# Nanobody substitutions against a Phaseolus angularis pentatricopeptide repeat-containing protein

Target: MSNKQKIHLHCHSRPPSPDHDNVHNSVSQFRSMFHMRPLPSIYQFGQILGSLTRMKHYSTTTSLFKQMELKGIQSNLVILNIVIYCFWSLS

Starting nanobody (numbered sequentially, like the target): EVQLVESGGGLVQPGGSLRLSCAASGGTDRYNVMGWFRQAPGKEREFVAAIILSGGITAYADSVKGRFTISADNSKNTAYLQMNSLKPEDTAVYYCAKMRYFRFADWGQGTLVTVSS

Here is the predicted structure of the unmutated complex.
């Protein structure tokens, strides 16, 4: 093992942004949940929306929430607070 | 100051319906949000439903989904709770609340709903 490659390895590779990959995976997971039977709990939907909000992906969060509404999935207080926070943050 | 006036409570048989109203007066946050909470004797106050008046975005507690519907008339600064298929466990004092700074901070005096045969 060569420590001489430290500078070389540091310049060599830049992994994909973990934030970008996490957003893509979260959106895919959220959308796939619409097709599960039985439907996942509202808590599981909320966990993904909360995670996206903590990562400051406010527009993504509100878009997924809108899809949830179009599917007739009734929200809870936790998700409502997330959506209000996202609206406030976008304005 | 913000004042909230609830009405529509009463005695109803199981399976029956009631409609609660809450008229708000006074200023509001950027996103006018009203909700309903309830408190049964010896229990903590619990969330029932909430609405963003201008957008019609709603949320419900699991225990009331499919039975209760929150709605609003934004021009009257009023929220409504339509309660259908009422059960004895819905017996409580129902409080209207209004959000400020992301918290339900303004509260009405409450209206009693009793569901009993």
């Amino acid at each position: 093992m060569s420590n001489k490659q430290k500078i070389h390895l540091h310049c060599h590779s830049r992994p994909p942004s973990p934030d970008h990959d996490n957003v893509h995976n979260s959106v895919s997971q959220f959308r796939s949940m619409f097709h599960m039977r039985p439907l996942p709990s509202i808590y599981q939907f909320g966990q993904i929306l909360g995670s996206l909000t903590r990562m400051k992906h406010y527009s993504t969060t509100t878009s997924l929430f809108k899809q949830m509404e179009l599917k007739g999935i009734q929200s809870n207080l936790v998700i409502l607070n997330i959506v209000i926070y996202c609206f406030w943050s976008l304005s | 100051e913000v004042q909230l006036v609830e009405s529509g409570g009463g005695l109803v048989q199981p399976g029956g319906s009631l409609r609660l109203s809450c008229a708000a007066s006074g200023g509001t946050d950027r996103y006018n949000v009203m909700g309903w909470f309830r408190q049964a004797p010896g229990k903590e106050r619990e969330f029932v439903a909430a609405i963003i008046l201008s957008g019609g975005i709603t949320a419900y507690a699991d225990s009331v989904k499919g039975r209760f519907t929150i709605s609003a008339d934004n021009s009257k600064n009023t929220a409504y709770l339509q309660m259908n298929s009422l059960k004895p466990e819905d017996t409580a004092v129902y409080y209207c609340a209004k959000m400020r700074y992301f918290r339900f901070a303004d509260w009405g005096q409450g209206t009693l709903v009793t569901v009993s045969s």

All structures and effects here were computed, and none was confirmed by experiment.

## F102W

F102W was evaluated against the starting nanobody, and the predicted effect on binding was unfavorable. In CDR3, F102 had rested against the target's helical residues I84, Y85 and W88. The tryptophan version could not be placed with confidence, perhaps because the larger ring did not fit there.

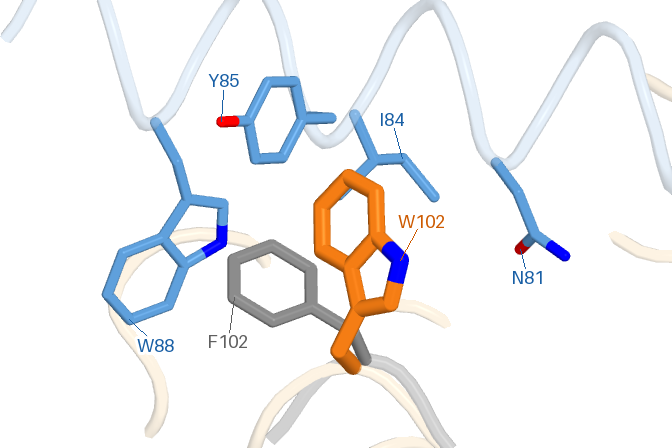
F102W beside target N81, I84, Y85 and W88, with the old side chain gray, the new one orange and target residues blue. Dashes in these pictures mark polar contacts in a single prediction; only those that persist from model to model count as bonds in the text.

## I52V

Swapped into the starting nanobody, I52V left predicted binding about the same. I52 in CDR2 had touched a hydrophobic patch of target L80, I84 and F87, while valine reached only I84. A slightly smaller branched side chain seemed adequate, but isoleucine stayed.

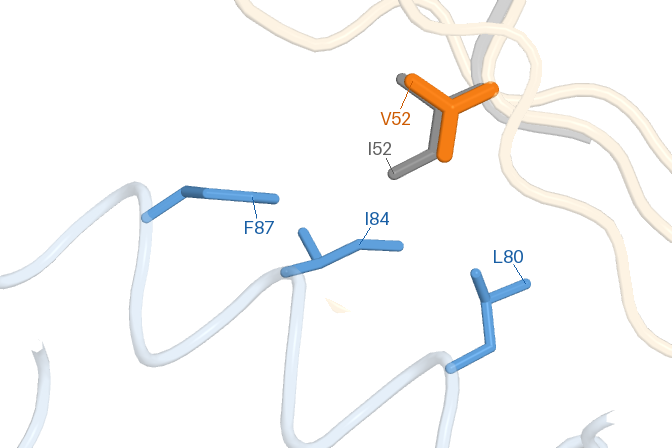
I52V with target L80, I84 and F87.

## I57H

With I57H engineered in, the nanobody was predicted to be a tighter partner. This CDR2 position had packed against target F65 and F87. Histidine kept both and added packing and a hydrogen bond with E69, probably because its ring can lie against aromatics while donating to a carboxylate. This design became the parent, the basis for further substitutions.

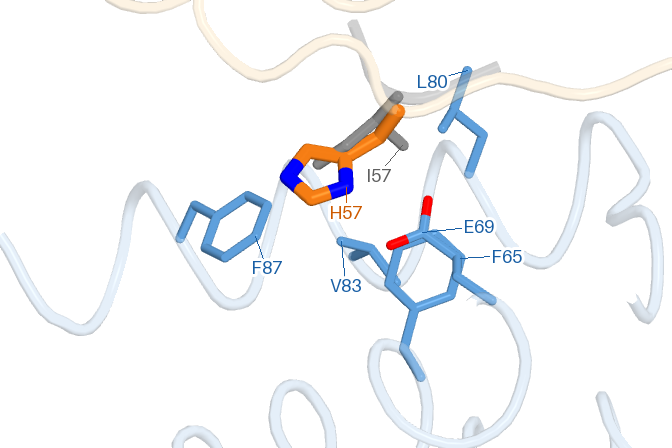
I57H with target F65, E69, L80, V83 and F87.

## I52W

For I52W, the computed verdict was strongly unfavorable. Isoleucine's fit against target L80, I84 and F87 gave way to an uncertain binding mode. Tryptophan is hydrophobic too, so its bulk was the likely problem.

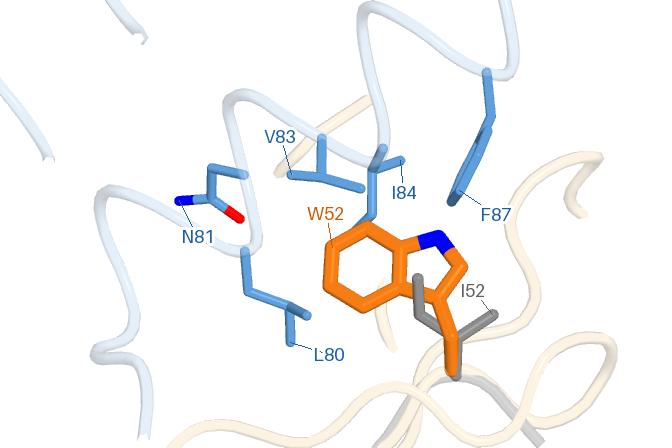
I52W overlaid on the parent's pose, with target L80, N81, V83, I84 and F87.

## F102D

Introduced into the parent, F102D made little difference to predicted binding. Aspartate lost phenylalanine's contacts with target I84, Y85 and W88 and found no stable replacement. However, the nanobody's D29 and Y101 now leaned on W88, which may have compensated. The parent kept F102.

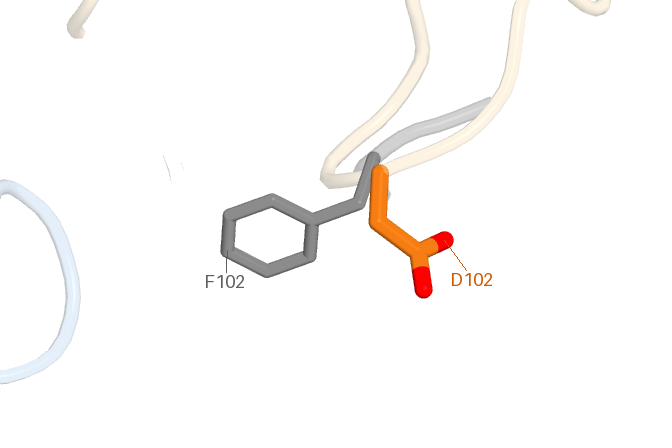
F102D, with the parent overlaid on the new pose and no target residue near enough to draw.

## I52P

Carrying I52P, the nanobody was expected to bind far more loosely. No reliable complex emerged to replace the one in which I52 met target L80, I84 and F87. Since the smaller valine had been tolerated, proline's constraint on the CDR2 backbone was a likelier cause than size.

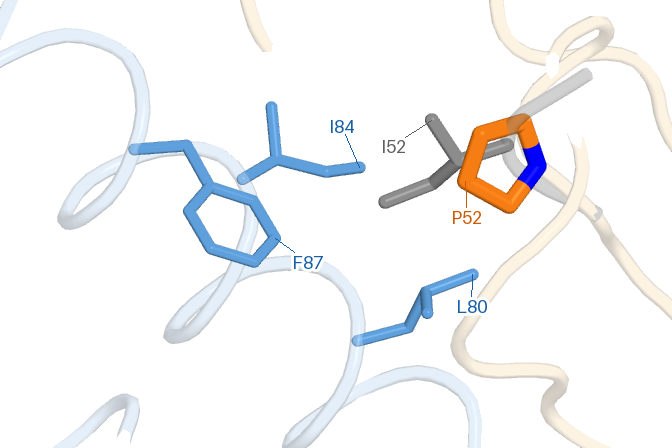
I52P overlaid on the parent's pose, with target L80, I84 and F87.

## M99R

The prediction for M99R was favorable. Methionine and arginine both packed against target I84 from CDR3, while the nanobody's F102 lost its own contact with I84. Arginine's long aliphatic stem can stand in for methionine, but these contacts did not explain the gain. The parent now carried I57H/M99R.

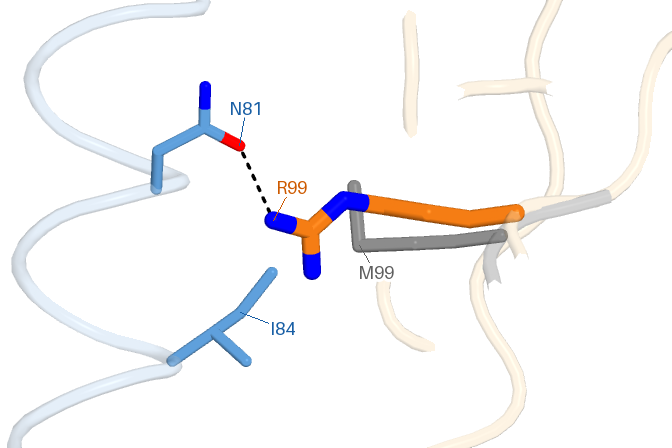
M99R with target N81 and I84.

## F104V

Placed in that parent, F104V severely impaired modelled binding. F104 in CDR3 had only grazed target L77, yet the valine design had no dependable pose. So slight a contact could hardly account for this, and the ring may instead have supported the shape of CDR3.

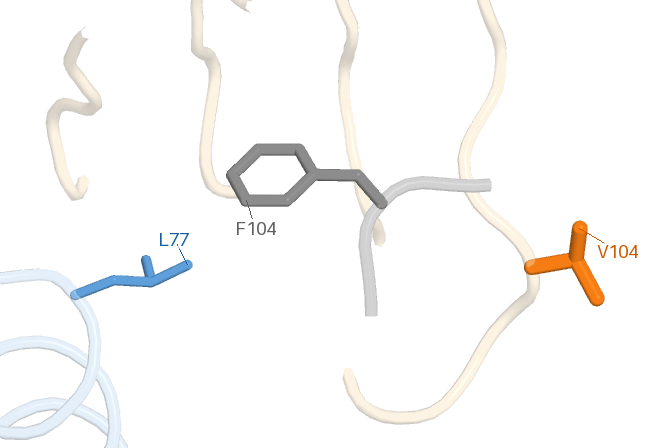
F104V overlaid on the parent's pose, with target L77.

## R30S/H57P

With R30S/H57P, the nanobody was predicted to be a much weaker partner. In CDR1, R30 had lain against target W88, whereas serine made no lasting contact. H57 had touched target F65, K66, E69 and F87, but proline kept only F65 and could not donate the hydrogen bond to E69.

The backbone of the nanobody's T58 bonded to E69 instead, evidently without making up the loss. Neither substitution was tried alone, so the blame could not be divided.

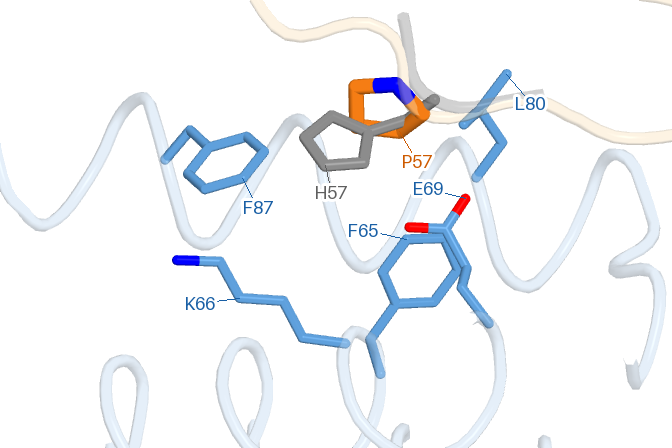
H57P with target F65, K66, E69, L80 and F87.

## H57S/R99M

H57S/R99M was assessed next, and the computed call was unfavorable. Serine preserved the F65 contact and the E69 hydrogen bond but lost the packing on target K66, E69 and F87. Methionine touched target I84 as arginine had, and the nanobody's F102 returned to I84.

Because R99M undid an earlier gain, it could have explained the decline by itself. The value of histidine's extra packing remained open.

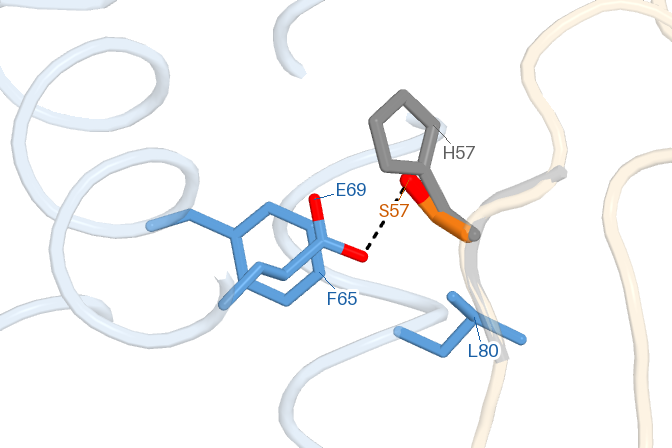
H57S with target F65, E69 and L80, the parent overlaid on the new pose.

## R99G

Swapped into the parent, R99G sharply weakened predicted binding and left the nanobody's placement unresolved. Glycine removed the side chain that had covered target I84, and may also have made CDR3 too flexible.

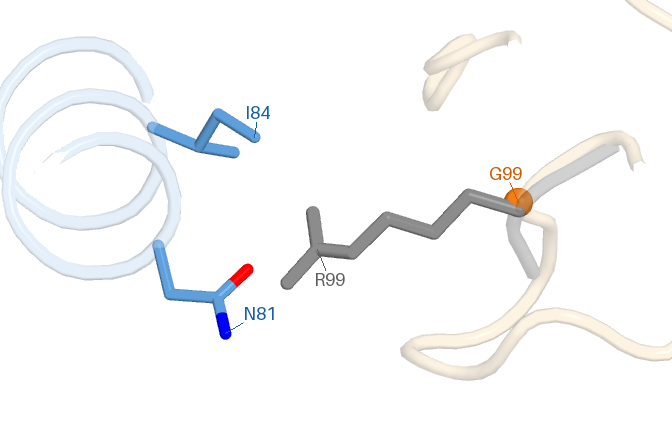
R99G overlaid on the parent's pose, with target N81 and I84.

## I52R

A nanobody bearing I52R was expected to hold the target far less tightly, and no convincing arrangement was found for it. Arginine would have pushed a long, charged group into the nonpolar patch of target L80, I84 and F87, a plausible mismatch in both size and chemistry.

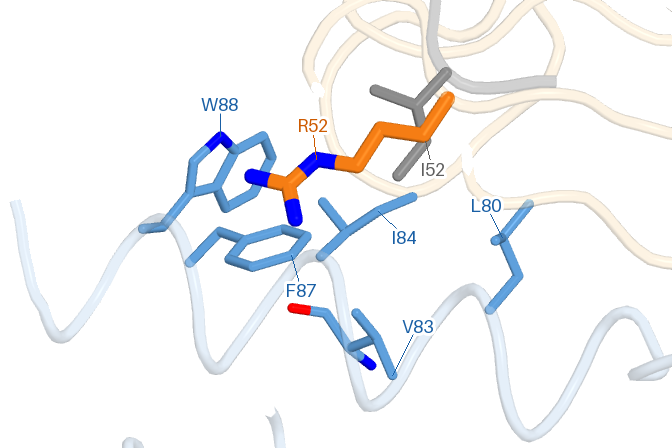
I52R overlaid on the parent's pose, with target L80, V83, I84, F87 and W88.

## R30K/Y31F

For the CDR1 pair R30K/Y31F, the predicted effect was favorable. Lysine gave up arginine's packing on target W88 and merely brushed S91. Phenylalanine kept tyrosine's packing on target F87 and W88, without the hydrogen bond to the F87 backbone.

The lost contacts did not explain the improvement, and this design alone could not credit either substitution. Both joined the parent.

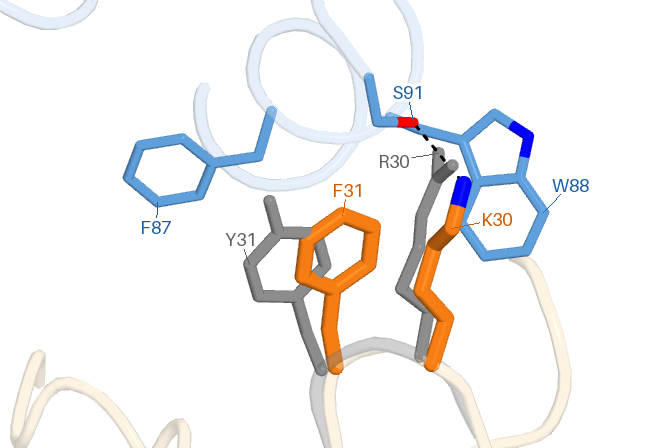
R30K/Y31F with target F87, W88 and S91, the previous parent overlaid on the new pose.

## A59L

Added to the new parent, A59L greatly reduced modelled binding. A59 in CDR2 had sat against target loop residues S75 and N76 and helical L80. With leucine the complex could not be modelled reliably, suggesting there was room for little more than a methyl group.

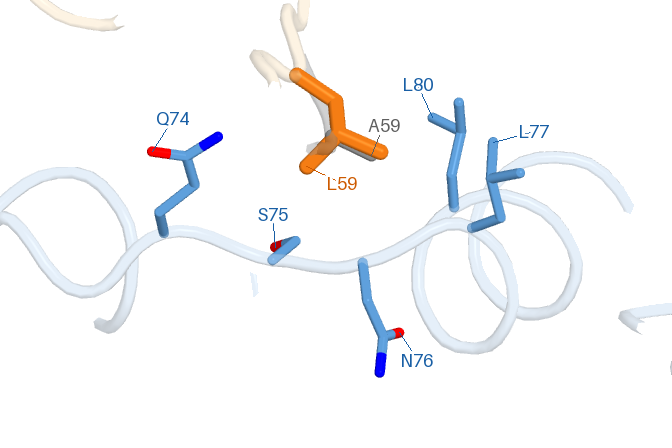
A59L with target Q74, S75, N76, L77 and L80.

## F31Y

With F31Y, the nanobody was predicted to be a looser partner. Tyrosine still packed on target F87 and W88 and regained the hydrogen bond to the F87 backbone, while the nanobody's H57 lost contact with target K66.

K30 was unchanged, so this comparison isolated a preference for phenylalanine, which stayed. The hydroxyl may have cost more to desolvate than its bond returned, or shifted the pose unhelpfully.

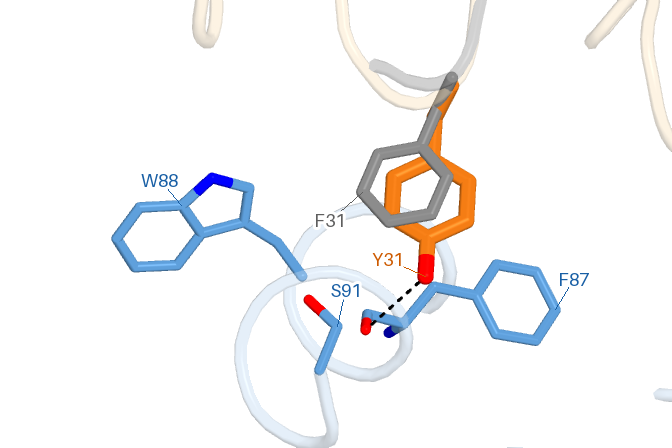
F31Y with target F87, W88 and S91.

## R99L

The computed call on R99L was unfavorable. In this parent, R99 both packed on target I84 and hydrogen-bonded to N81, whereas leucine kept only the packing. A polar tip may therefore help, consistent with arginine also beating methionine, although that bond had not appeared when M99R was first modelled.

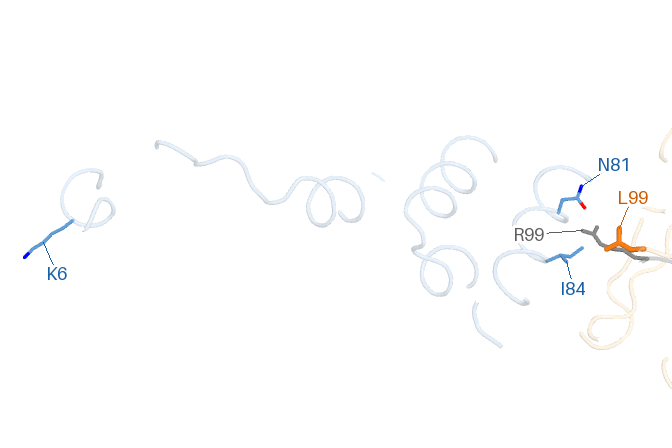
R99L with target K6, N81 and I84.

## The resulting nanobody

The best design carried R30K/Y31F/I57H/M99R. It had a confidently modelled interface and was predicted to bind far better than the starting nanobody.

Final sequence: EVQLVESGGGLVQPGGSLRLSCAASGGTDKFNVMGWFRQAPGKEREFVAAIILSGGHTAYADSVKGRFTISADNSKNTAYLQMNSLKPEDTAVYYCAKRRYFRFADWGQGTLVTVSS

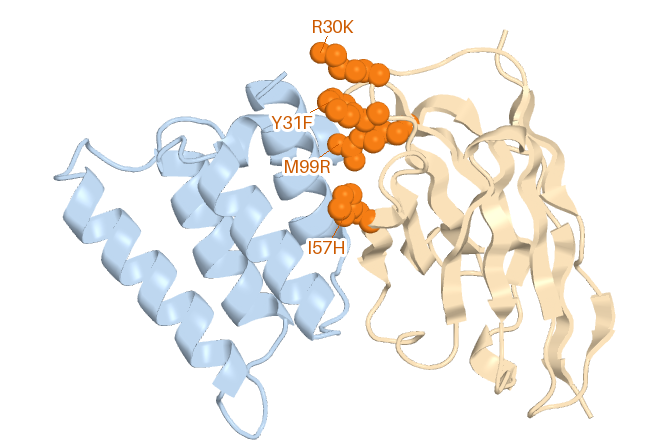
The final complex, with the target pale blue, the nanobody pale orange and the side chains that differ from the start as orange spheres.

## What the predictions favored for this target

The modelled interface centered on the target's hydrophobic L80, I84, F87 and W88, covered by the nanobody's F31, V33, I52, R99, Y101 and F102. At its edge, framework Y60 and K65 hydrogen-bonded to the target's Q74–S75 backbone, D62 bonded to target Y43, and F47 touched target L77. These framework positions were not varied.

The predictions favored phenylalanine over tyrosine at nanobody position 31, and a modest branched hydrophobe, isoleucine or valine, at 52. At 57 they favored histidine, able to pack on target F65 and F87 while bonding to E69. At 99 they favored arginine, with a stem for target I84 and a polar tip near N81. Position 102 tolerated aspartate, and the separate contribution of K30 was unknown.

They argued against tryptophan, proline or arginine at 52, tryptophan at 102, and glycine, leucine or methionine at 99. They also favored keeping alanine over the bulkier leucine at 59, and keeping the F104 ring over valine, however little it touched the target.